The target was Prp, the ribosomal processing cysteine protease from Bacillota.

Target sequence: MIKVQIKRNNKYITQIKIKGHAQFGEYGKDLVCAGVSAVATGICNTLAKKGFLEEKKCAIILKNGNIMIDVYENDEVMQVILETLVISLESFTEDYHQYIKITYEEE

Starting nanobody, numbered sequentially along the chain: QVKLQESGGGLVQPGGSLRLSCASSVPLSSLVSIGWYRQAPGKQRELVAGINYLGLIKYADSVKGRFTISRDDAKNTVFLQMNSLTTEDTAVYYCNADLLDLIGDDDYWGQGTQVTVSS

The predicted pose of the binder on its target:
């Protein structure tokens, strides 16, 4: 199962974690893993191309197939990019709830 | 498994200072991030300060300029220096660490230490 944790402060996204998506076997699970990887990679590349990593406004941490995007200085464009990732991941839960779970925390 | 032990809480008057410590059972360099959360009675737990393995630091807006997070890698310990305390800072303060592992939840929490600011 893919686990997604989204942390917010006053509605702004402060952290996104995506874990457990590197599994093969069941067709629906492989499809969700491929989709999540494609969306997450695109969003992370967009953050880098916009300069947010170089400017140290956010950090992207990749470990053992897990992804963490951590926000250190907020930016309006960054929030649109991050919200796009959240909405994309939520779309998977509508049809594939047995393969992906999203949790939300206020901090 | 990471074990975190907080210390340094207590009773202090408004305007006073306290320094919290969080001892880690593992090297701090093996953690993705480590920091402090607090929870006042009847309120949700909130982030106070965090530091990641790259040395990037974030603070809650309510503590910026008053609180300072730091780490001592040789002692496997993270500190929170709390200055200019107000009654709004009264809470249980928790240390939290993240490893971003594949298995289970990768957030580790200490037992908490009480900070009470009252005249």
């Amino acid at each position: 199962m893919i686990k997604v944790q989204i942390k917010r402060n006053n509605k702004y996204i402060t952290q996104i974690k995506i874990k457990g998506h590197a599994q093969f076997g069941e067709y629906g699970k492989d499809l969700v893993c491929a989709g999540v990887s494609a969306v997450a990679t695109g969003i992370c590349n967009t953050l880098a191309k916009k300069g947010f990593l170089e400017e140290k406004k956010c950090a992207i941490i990749l470990k053992n197939g897990n992804i963490m995007i951590d926000v250190y200085e907020n930016d309006e464009v960054m929030q649109v990019i991050l919200e796009t990732l959240v909405i994309s991941l939520e779309s998977f839960t509508e049809d594939y709830h047995q393969y992906i779970k999203i949790t939300y925390e206020e901090e | 498994q990471v074990k975190l032990q907080e210390s340094g809480g207590g009773l202090v008057q408004p305007g006073g200072s306290l320094r919290l410590s969080c001892a880690s059972s593992v090297p701090l360099s093996s953690l993705v991030s480590i920091g402090w959360y607090r929870q006042a009675p009847g309120k949700q737990r909130e982030l106070v300060a965090g530091i990641n393995y790259l040395g990037l630091i974030k603070y809650a807006d309510s503590v910026k300029g008053r609180f300072t997070i730091s780490r001592d890698d040789a002692k496997n310990t993270v500190f929170l220096q709390m200055n200019s305390l107000t009654t709004e800072d009264t809470a249980v303060y928790y240390c939290n660490a993240d490893l971003l592992d594949l298995i289970g939840d990768d957030d580790y929490w200490g037992q908490g230490t009480q900070v009470t600011v009252s005249s």

None of these binders was made or tested, so all structures and binding effects are predictions.

## Design 1: Leu99 and Leu100

With aspartate in place of Leu99 and isoleucine in place of Leu100 in the binder's CDR3, the predicted verdict was steady binding. Leu100 had nestled among target Lys17, Lys19, Ile61, Asn66, Ile67 and Met68. Isoleucine kept the hydrophobic contacts and reached Lys63, but lost the other lysines and a backbone hydrogen bond to Asn66.

The backbone bond from binder position 99 moved from target Lys63 to Lys17. Binder Asp98 and Asp101 gained hydrogen bonds while Asp107 lost a salt bridge, so the changes may have cancelled. Neither edit was kept.

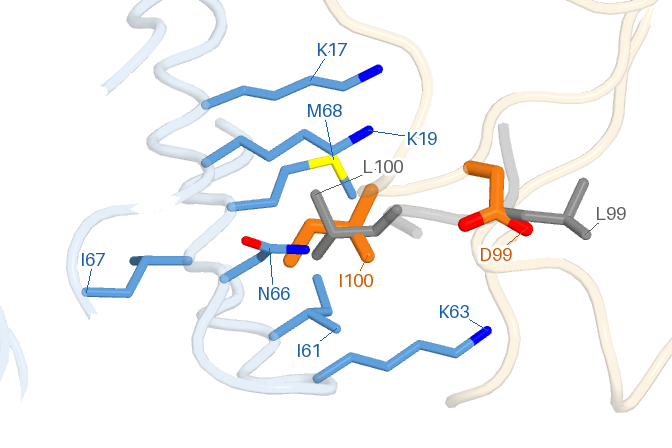
Aspartate in place of Leu99 and isoleucine in place of Leu100, old side chains gray and new orange, with target residues including Lys17, Ile61 and Met68 in blue. Dashes in these pictures mark polar contacts in a single prediction; the text goes by what most predictions agree on, which may be fewer bonds.

## Design 2: Leu102

Asparagine in place of Leu102 in CDR3 was computed to tighten binding. Leucine had only grazed target Asn64 and Asn66. Asparagine rested against Asn64 and hydrogen-bonded to its backbone, as well as to target His21 and Asn66. An amide apparently suited this polar patch better than a hydrocarbon, and the design became the parent sequence for subsequent edits.

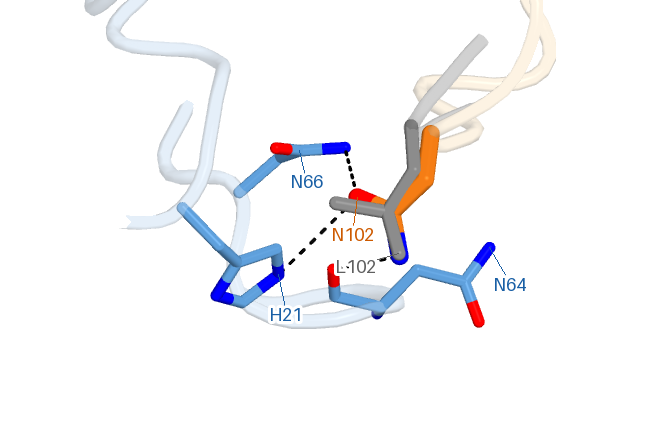
Asparagine in place of Leu102, with target His21, Asn64 and Asn66.

## Design 3: Gly55

Binding after putting arginine in place of Gly55 in CDR2 was predicted to be weaker. Neither residue made a consistent target contact. Binder Asn102 lost its hydrogen bonds to target Asn64 and Asn66, but the local contacts did not explain why. Glycine stayed.

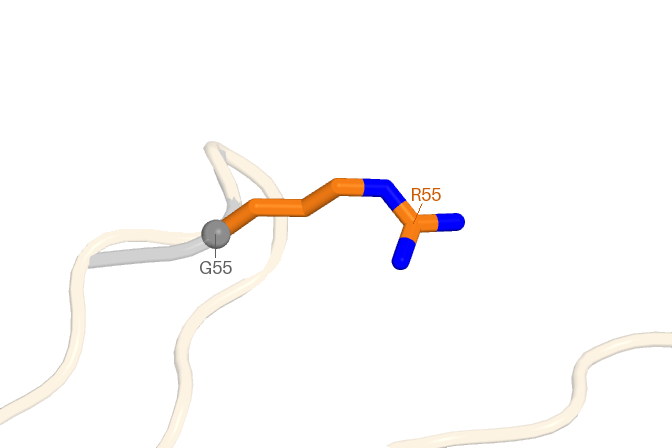
Arginine in place of Gly55, with no target residue near enough to draw.

## Design 4: Leu99

The modelled verdict on isoleucine in place of Leu99 was little change in binding. This CDR3 position bonded to target Lys63 through its backbone, which either residue could supply. Framework Tyr37 lost its hydrogen bond to target Lys7 without evident cost. The parent sequence stood.

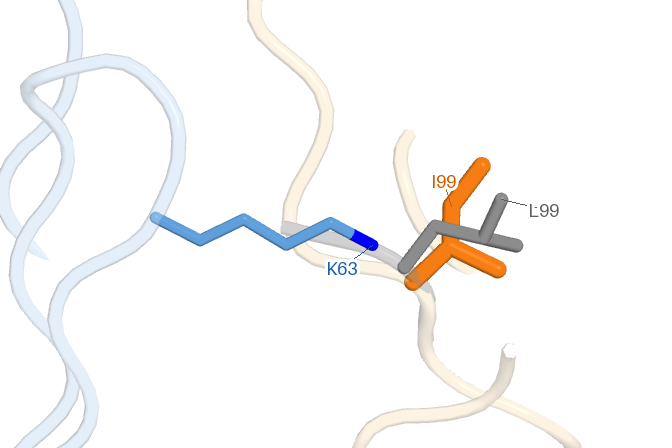
Isoleucine in place of Leu99, with target Lys63.

## Design 5: Leu56

For methionine in place of Leu56 in CDR2, the computation gave tighter binding. Leucine had leaned against target Lys56 and Tyr72. Methionine kept both and added Ala59, probably because its longer, flexible side chain could spread farther across the surface. The edit was carried forward.

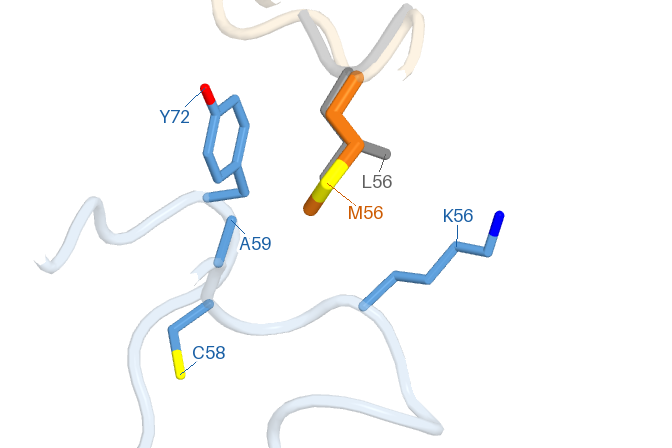
Methionine in place of Leu56, with target Lys56, Cys58, Ala59 and Tyr72.

## Design 6: Ser33 and Ile103

With valine in place of Ser33 in CDR1 and glycine in place of Ile103 in CDR3, predicted binding was stronger. Serine had scarcely reached target Met68, whereas valine settled against it, as did binder Asp98. Position 103 had no lasting target contact before or after. Better nonpolar cover of Met68 and a freer loop were both plausible causes, but the pair could not be separated. Both edits were kept.

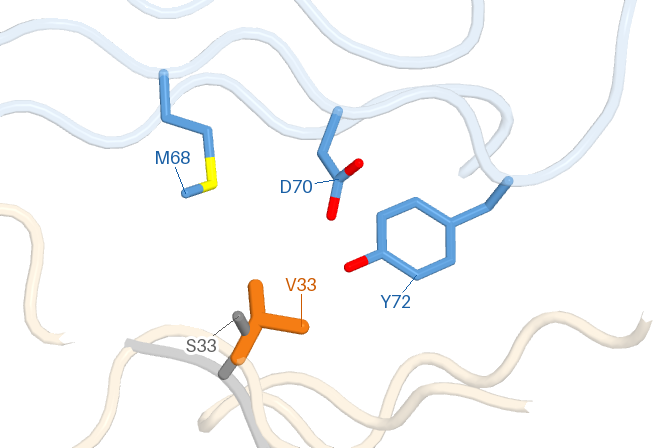
Valine in place of Ser33, with target Met68, Asp70 and Tyr72.

## Design 7: Tyr53 and Leu100

For phenylalanine in place of Tyr53 in CDR2 and glutamate in place of Leu100 in CDR3, the predicted verdict was much worse binding. Phenylalanine preserved the contact with target Ile61. Glutamate formed a salt bridge with target Lys63 but gave up leucine's other partners, including Ile61, Ile67 and Met68. Binder residues 99, 101 and 102 also lost hydrogen bonds. This suggested a lost hydrophobic anchor, though neither edit was isolated. Both were dropped.

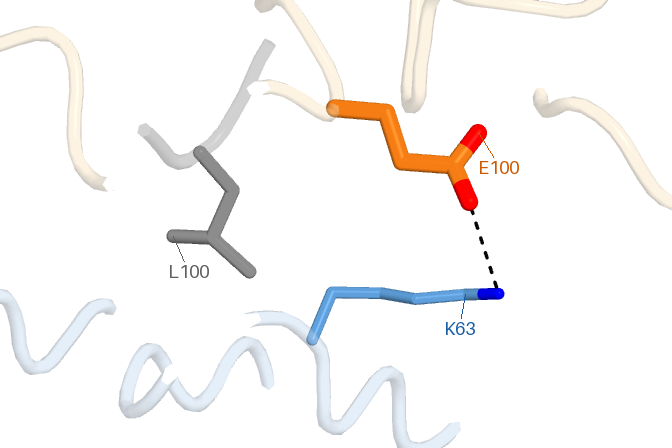
Glutamate in place of Leu100 beside target Lys63, with the old binder laid onto the new pose.

## Design 8: Leu99 and Asp106

Asparagine in place of Leu99 and serine in place of Asp106, both in CDR3, were computed to tighten binding. Asn99 retained the backbone bond to target Lys63. Asp106 had lacked a stable partner, while serine hydrogen-bonded to target Lys17 and Lys19. Binder Ser30 gained a backbone bond to Lys63, and binder Asp107 lost its salt bridge to Lys17.

The small hydroxyl may have fitted the lysines better than the carboxylate, although the gain could not be assigned to either edit. Both entered the parent sequence.

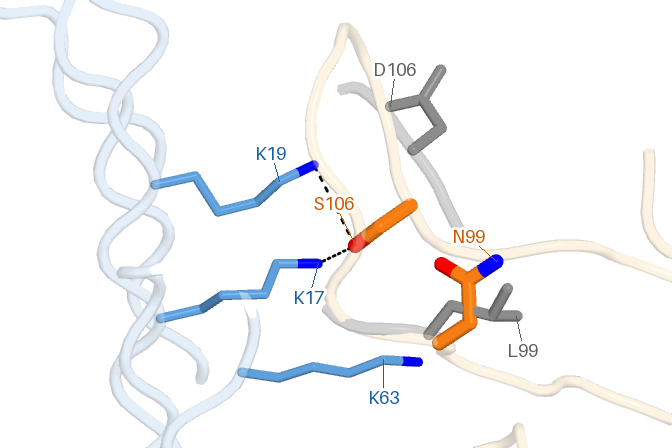
Asparagine in place of Leu99 and serine in place of Asp106, with target Lys17, Lys19 and Lys63 and the old binder laid onto the new pose.

## Design 9: Asp101

Modelled binding with glycine in place of Asp101 in CDR3 was about the same. The salt bridge to target Lys63 disappeared, but the backbone bond to Lys19 survived, and binder Leu100 gained one to target Asn64. The bridge may have been worth little, or the new bond may have compensated. Aspartate stayed.

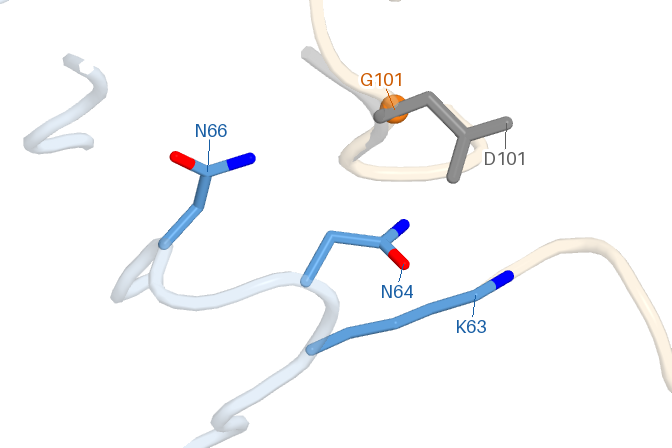
Glycine in place of Asp101, with target Lys63, Asn64 and Asn66.

## Design 10: Tyr53

The predicted verdict on methionine in place of Tyr53 in CDR2 was steady binding. Both side chains lay against target Ile61, suggesting that this contact needed nonpolar reach more than an aromatic ring or hydroxyl. The parent sequence was unchanged.

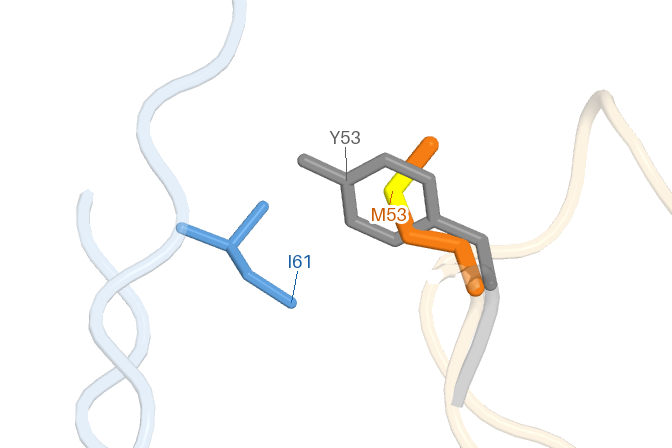
Methionine in place of Tyr53, with target Ile61.

## Design 11: Val33 and Gly104

Isoleucine in place of Val33 in CDR1 and threonine in place of Gly104 in CDR3 left computed binding essentially unaltered. Isoleucine met target Met68 as valine had. Threonine lost glycine's backbone bond to target Lys19 and only brushed Lys3 and Lys19. The added bulk seemed to buy little, and neither edit was retained.

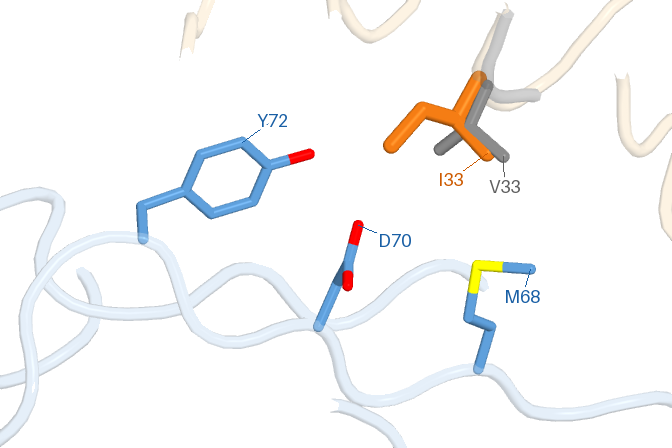
Isoleucine in place of Val33, with target Met68, Asp70 and Tyr72.

## Design 12: Val32 and Asn52

With tryptophan in place of Val32 in CDR1 and tyrosine in place of Asn52 in CDR2, predicted binding was far weaker. Valine had fitted against target Ile61 and Met68, while asparagine had touched and hydrogen-bonded to target Tyr72. The variant could not be placed reliably, so its contacts were unknown. Crowding by the large rings was one possibility, with neither edit individually to blame. Both were discarded.

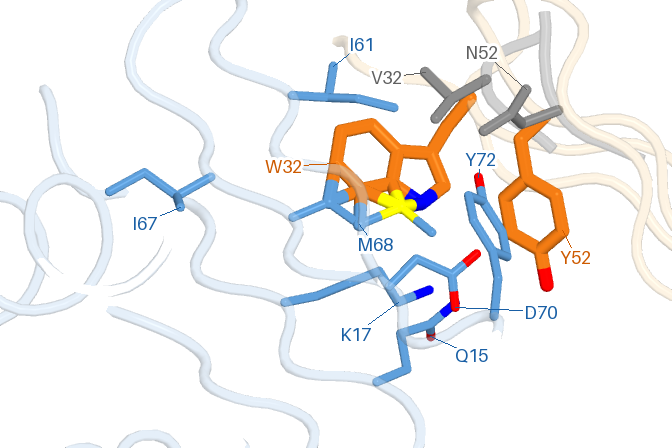
Tryptophan in place of Val32 and tyrosine in place of Asn52, with target residues including Ile61, Met68 and Tyr72.

## Design 13: Asn52 and Leu100

For tryptophan in place of Asn52 in CDR2 and threonine in place of Leu100 in CDR3, the modelled verdict was much worse binding. These edits replaced both the hydrogen-bond partner of target Tyr72 and the leucine covering target Ile61, Ile67 and Met68. No trustworthy binding arrangement emerged, so excess bulk at 52 and reduced hydrophobic reach at 100 remained guesses. The parent sequence stood.

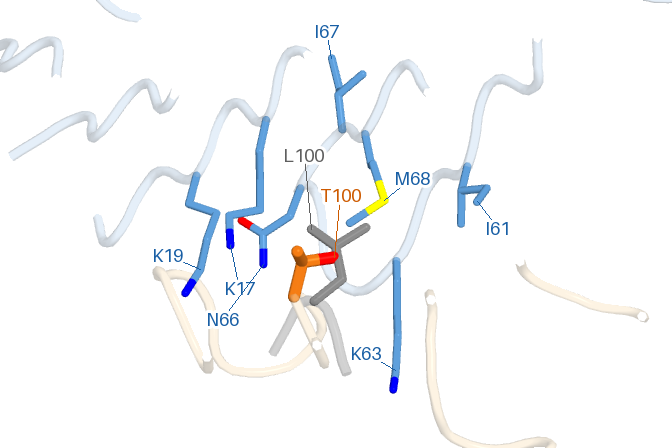
Threonine in place of Leu100, laid onto the earlier design's pose, with target residues including Ile61, Ile67 and Met68.

## Design 14: Leu100

Tyrosine in place of Leu100 was computed to weaken binding greatly. It hydrogen-bonded to the backbone of target Ile18 and Ile67, but lost leucine's contacts with Ile61 and Lys63 and the backbone bond to Asn66. Binder Val33 and Asp98 also came away from target Met68, and Ser30 from Lys63. The ring probably disturbed the surrounding fit by more than its new bonds could repay. Leucine stayed.

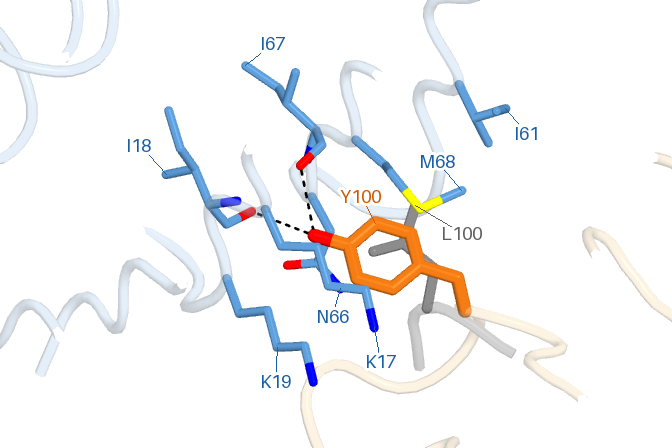
Tyrosine in place of Leu100, with target residues including Ile18, Ile61, Ile67 and Met68.

## Design 15: Leu100

Binding after putting aspartate in place of Leu100 was predicted to be far weaker. Aspartate left the hydrophobic patch, touching only target Lys63 and making a backbone bond to Asn64. Binder Asn99 and Asp101 lost their links to Lys63, and Asp101 also lost target Lys19. A short, charged side chain is costly to bury, which likely explained this unseating of CDR3. The edit was dropped.

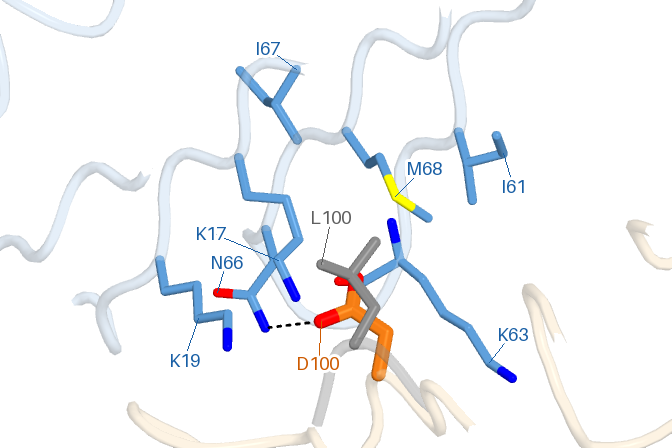
Aspartate in place of Leu100, with target residues including Ile61, Lys63, Ile67 and Met68.

## Design 16: Val32 and Tyr53

With tyrosine in place of Val32 in CDR1 and valine in place of Tyr53 in CDR2, the predicted verdict was worse binding. Tyr32 kept target Ile61 but traded Met68 for Lys63, while Val53 no longer held Ile61. Binder Ser30 and Ser106 lost bonds to target Lys63 and Lys17, respectively. Too much bulk at 32, too little reach at 53, or both could have been responsible. Neither edit was kept.

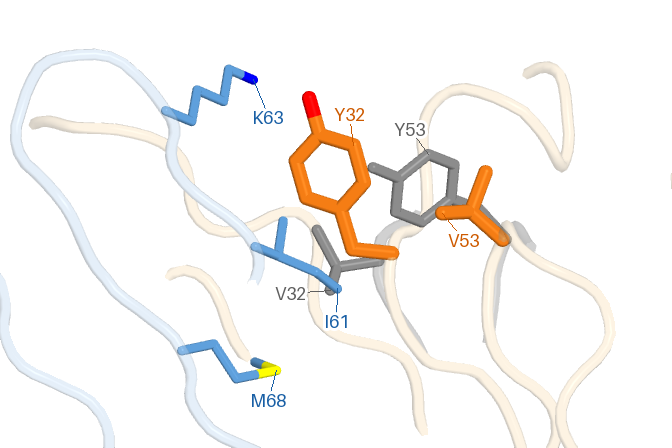
Tyrosine in place of Val32 and valine in place of Tyr53, with target Ile61, Lys63 and Met68.

## What the predictions favored

Design 8 was the best overall, with a confidently modelled interface and far better predicted binding than the start. Its accumulated edits gave it Val33, Met56, Asn99, Asn102, Gly103 and Ser106.

Final sequence: QVKLQESGGGLVQPGGSLRLSCASSVPLSSLVVIGWYRQAPGKQRELVAGINYLGMIKYADSVKGRFTISRDDAKNTVFLQMNSLTTEDTAVYYCNADNLDNGGDSDYWGQGTQVTVSS

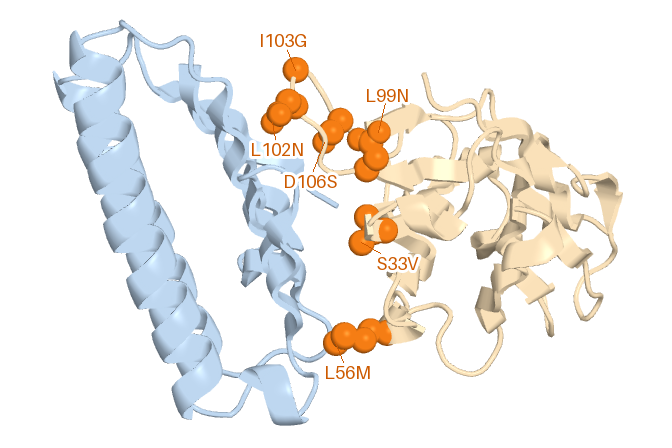
The final complex, target pale blue and binder pale orange, with side chains that differ from the start as orange spheres.

Above all, the predictions favored a medium-sized aliphatic residue at binder position 100, against target Ile61, Ile67 and Met68. Leucine served, and isoleucine was tolerated in a paired edit. Around that patch, they favored valine at 32, valine or isoleucine at 33, and a long side chain such as tyrosine or methionine at 53. Binder Asn52, Met56 and Lys58 surrounded target Tyr72, with Lys58 also salt-bridging to target Asp70.

Along the polar rim, the favored binder had neutral hydrogen-bonding residues at 102 and 106, facing target Asn66, Lys17 and Lys19, and kept Asp98 paired with Lys17. Position 99 bonded through its backbone and tolerated several side chains.

The predictions argued against aspartate or tyrosine at 100 and arginine at 55. With less certainty, because those edits came in pairs, they also disfavored glutamate or threonine at 100, large aromatics at 32 or 52, and a short side chain at 53.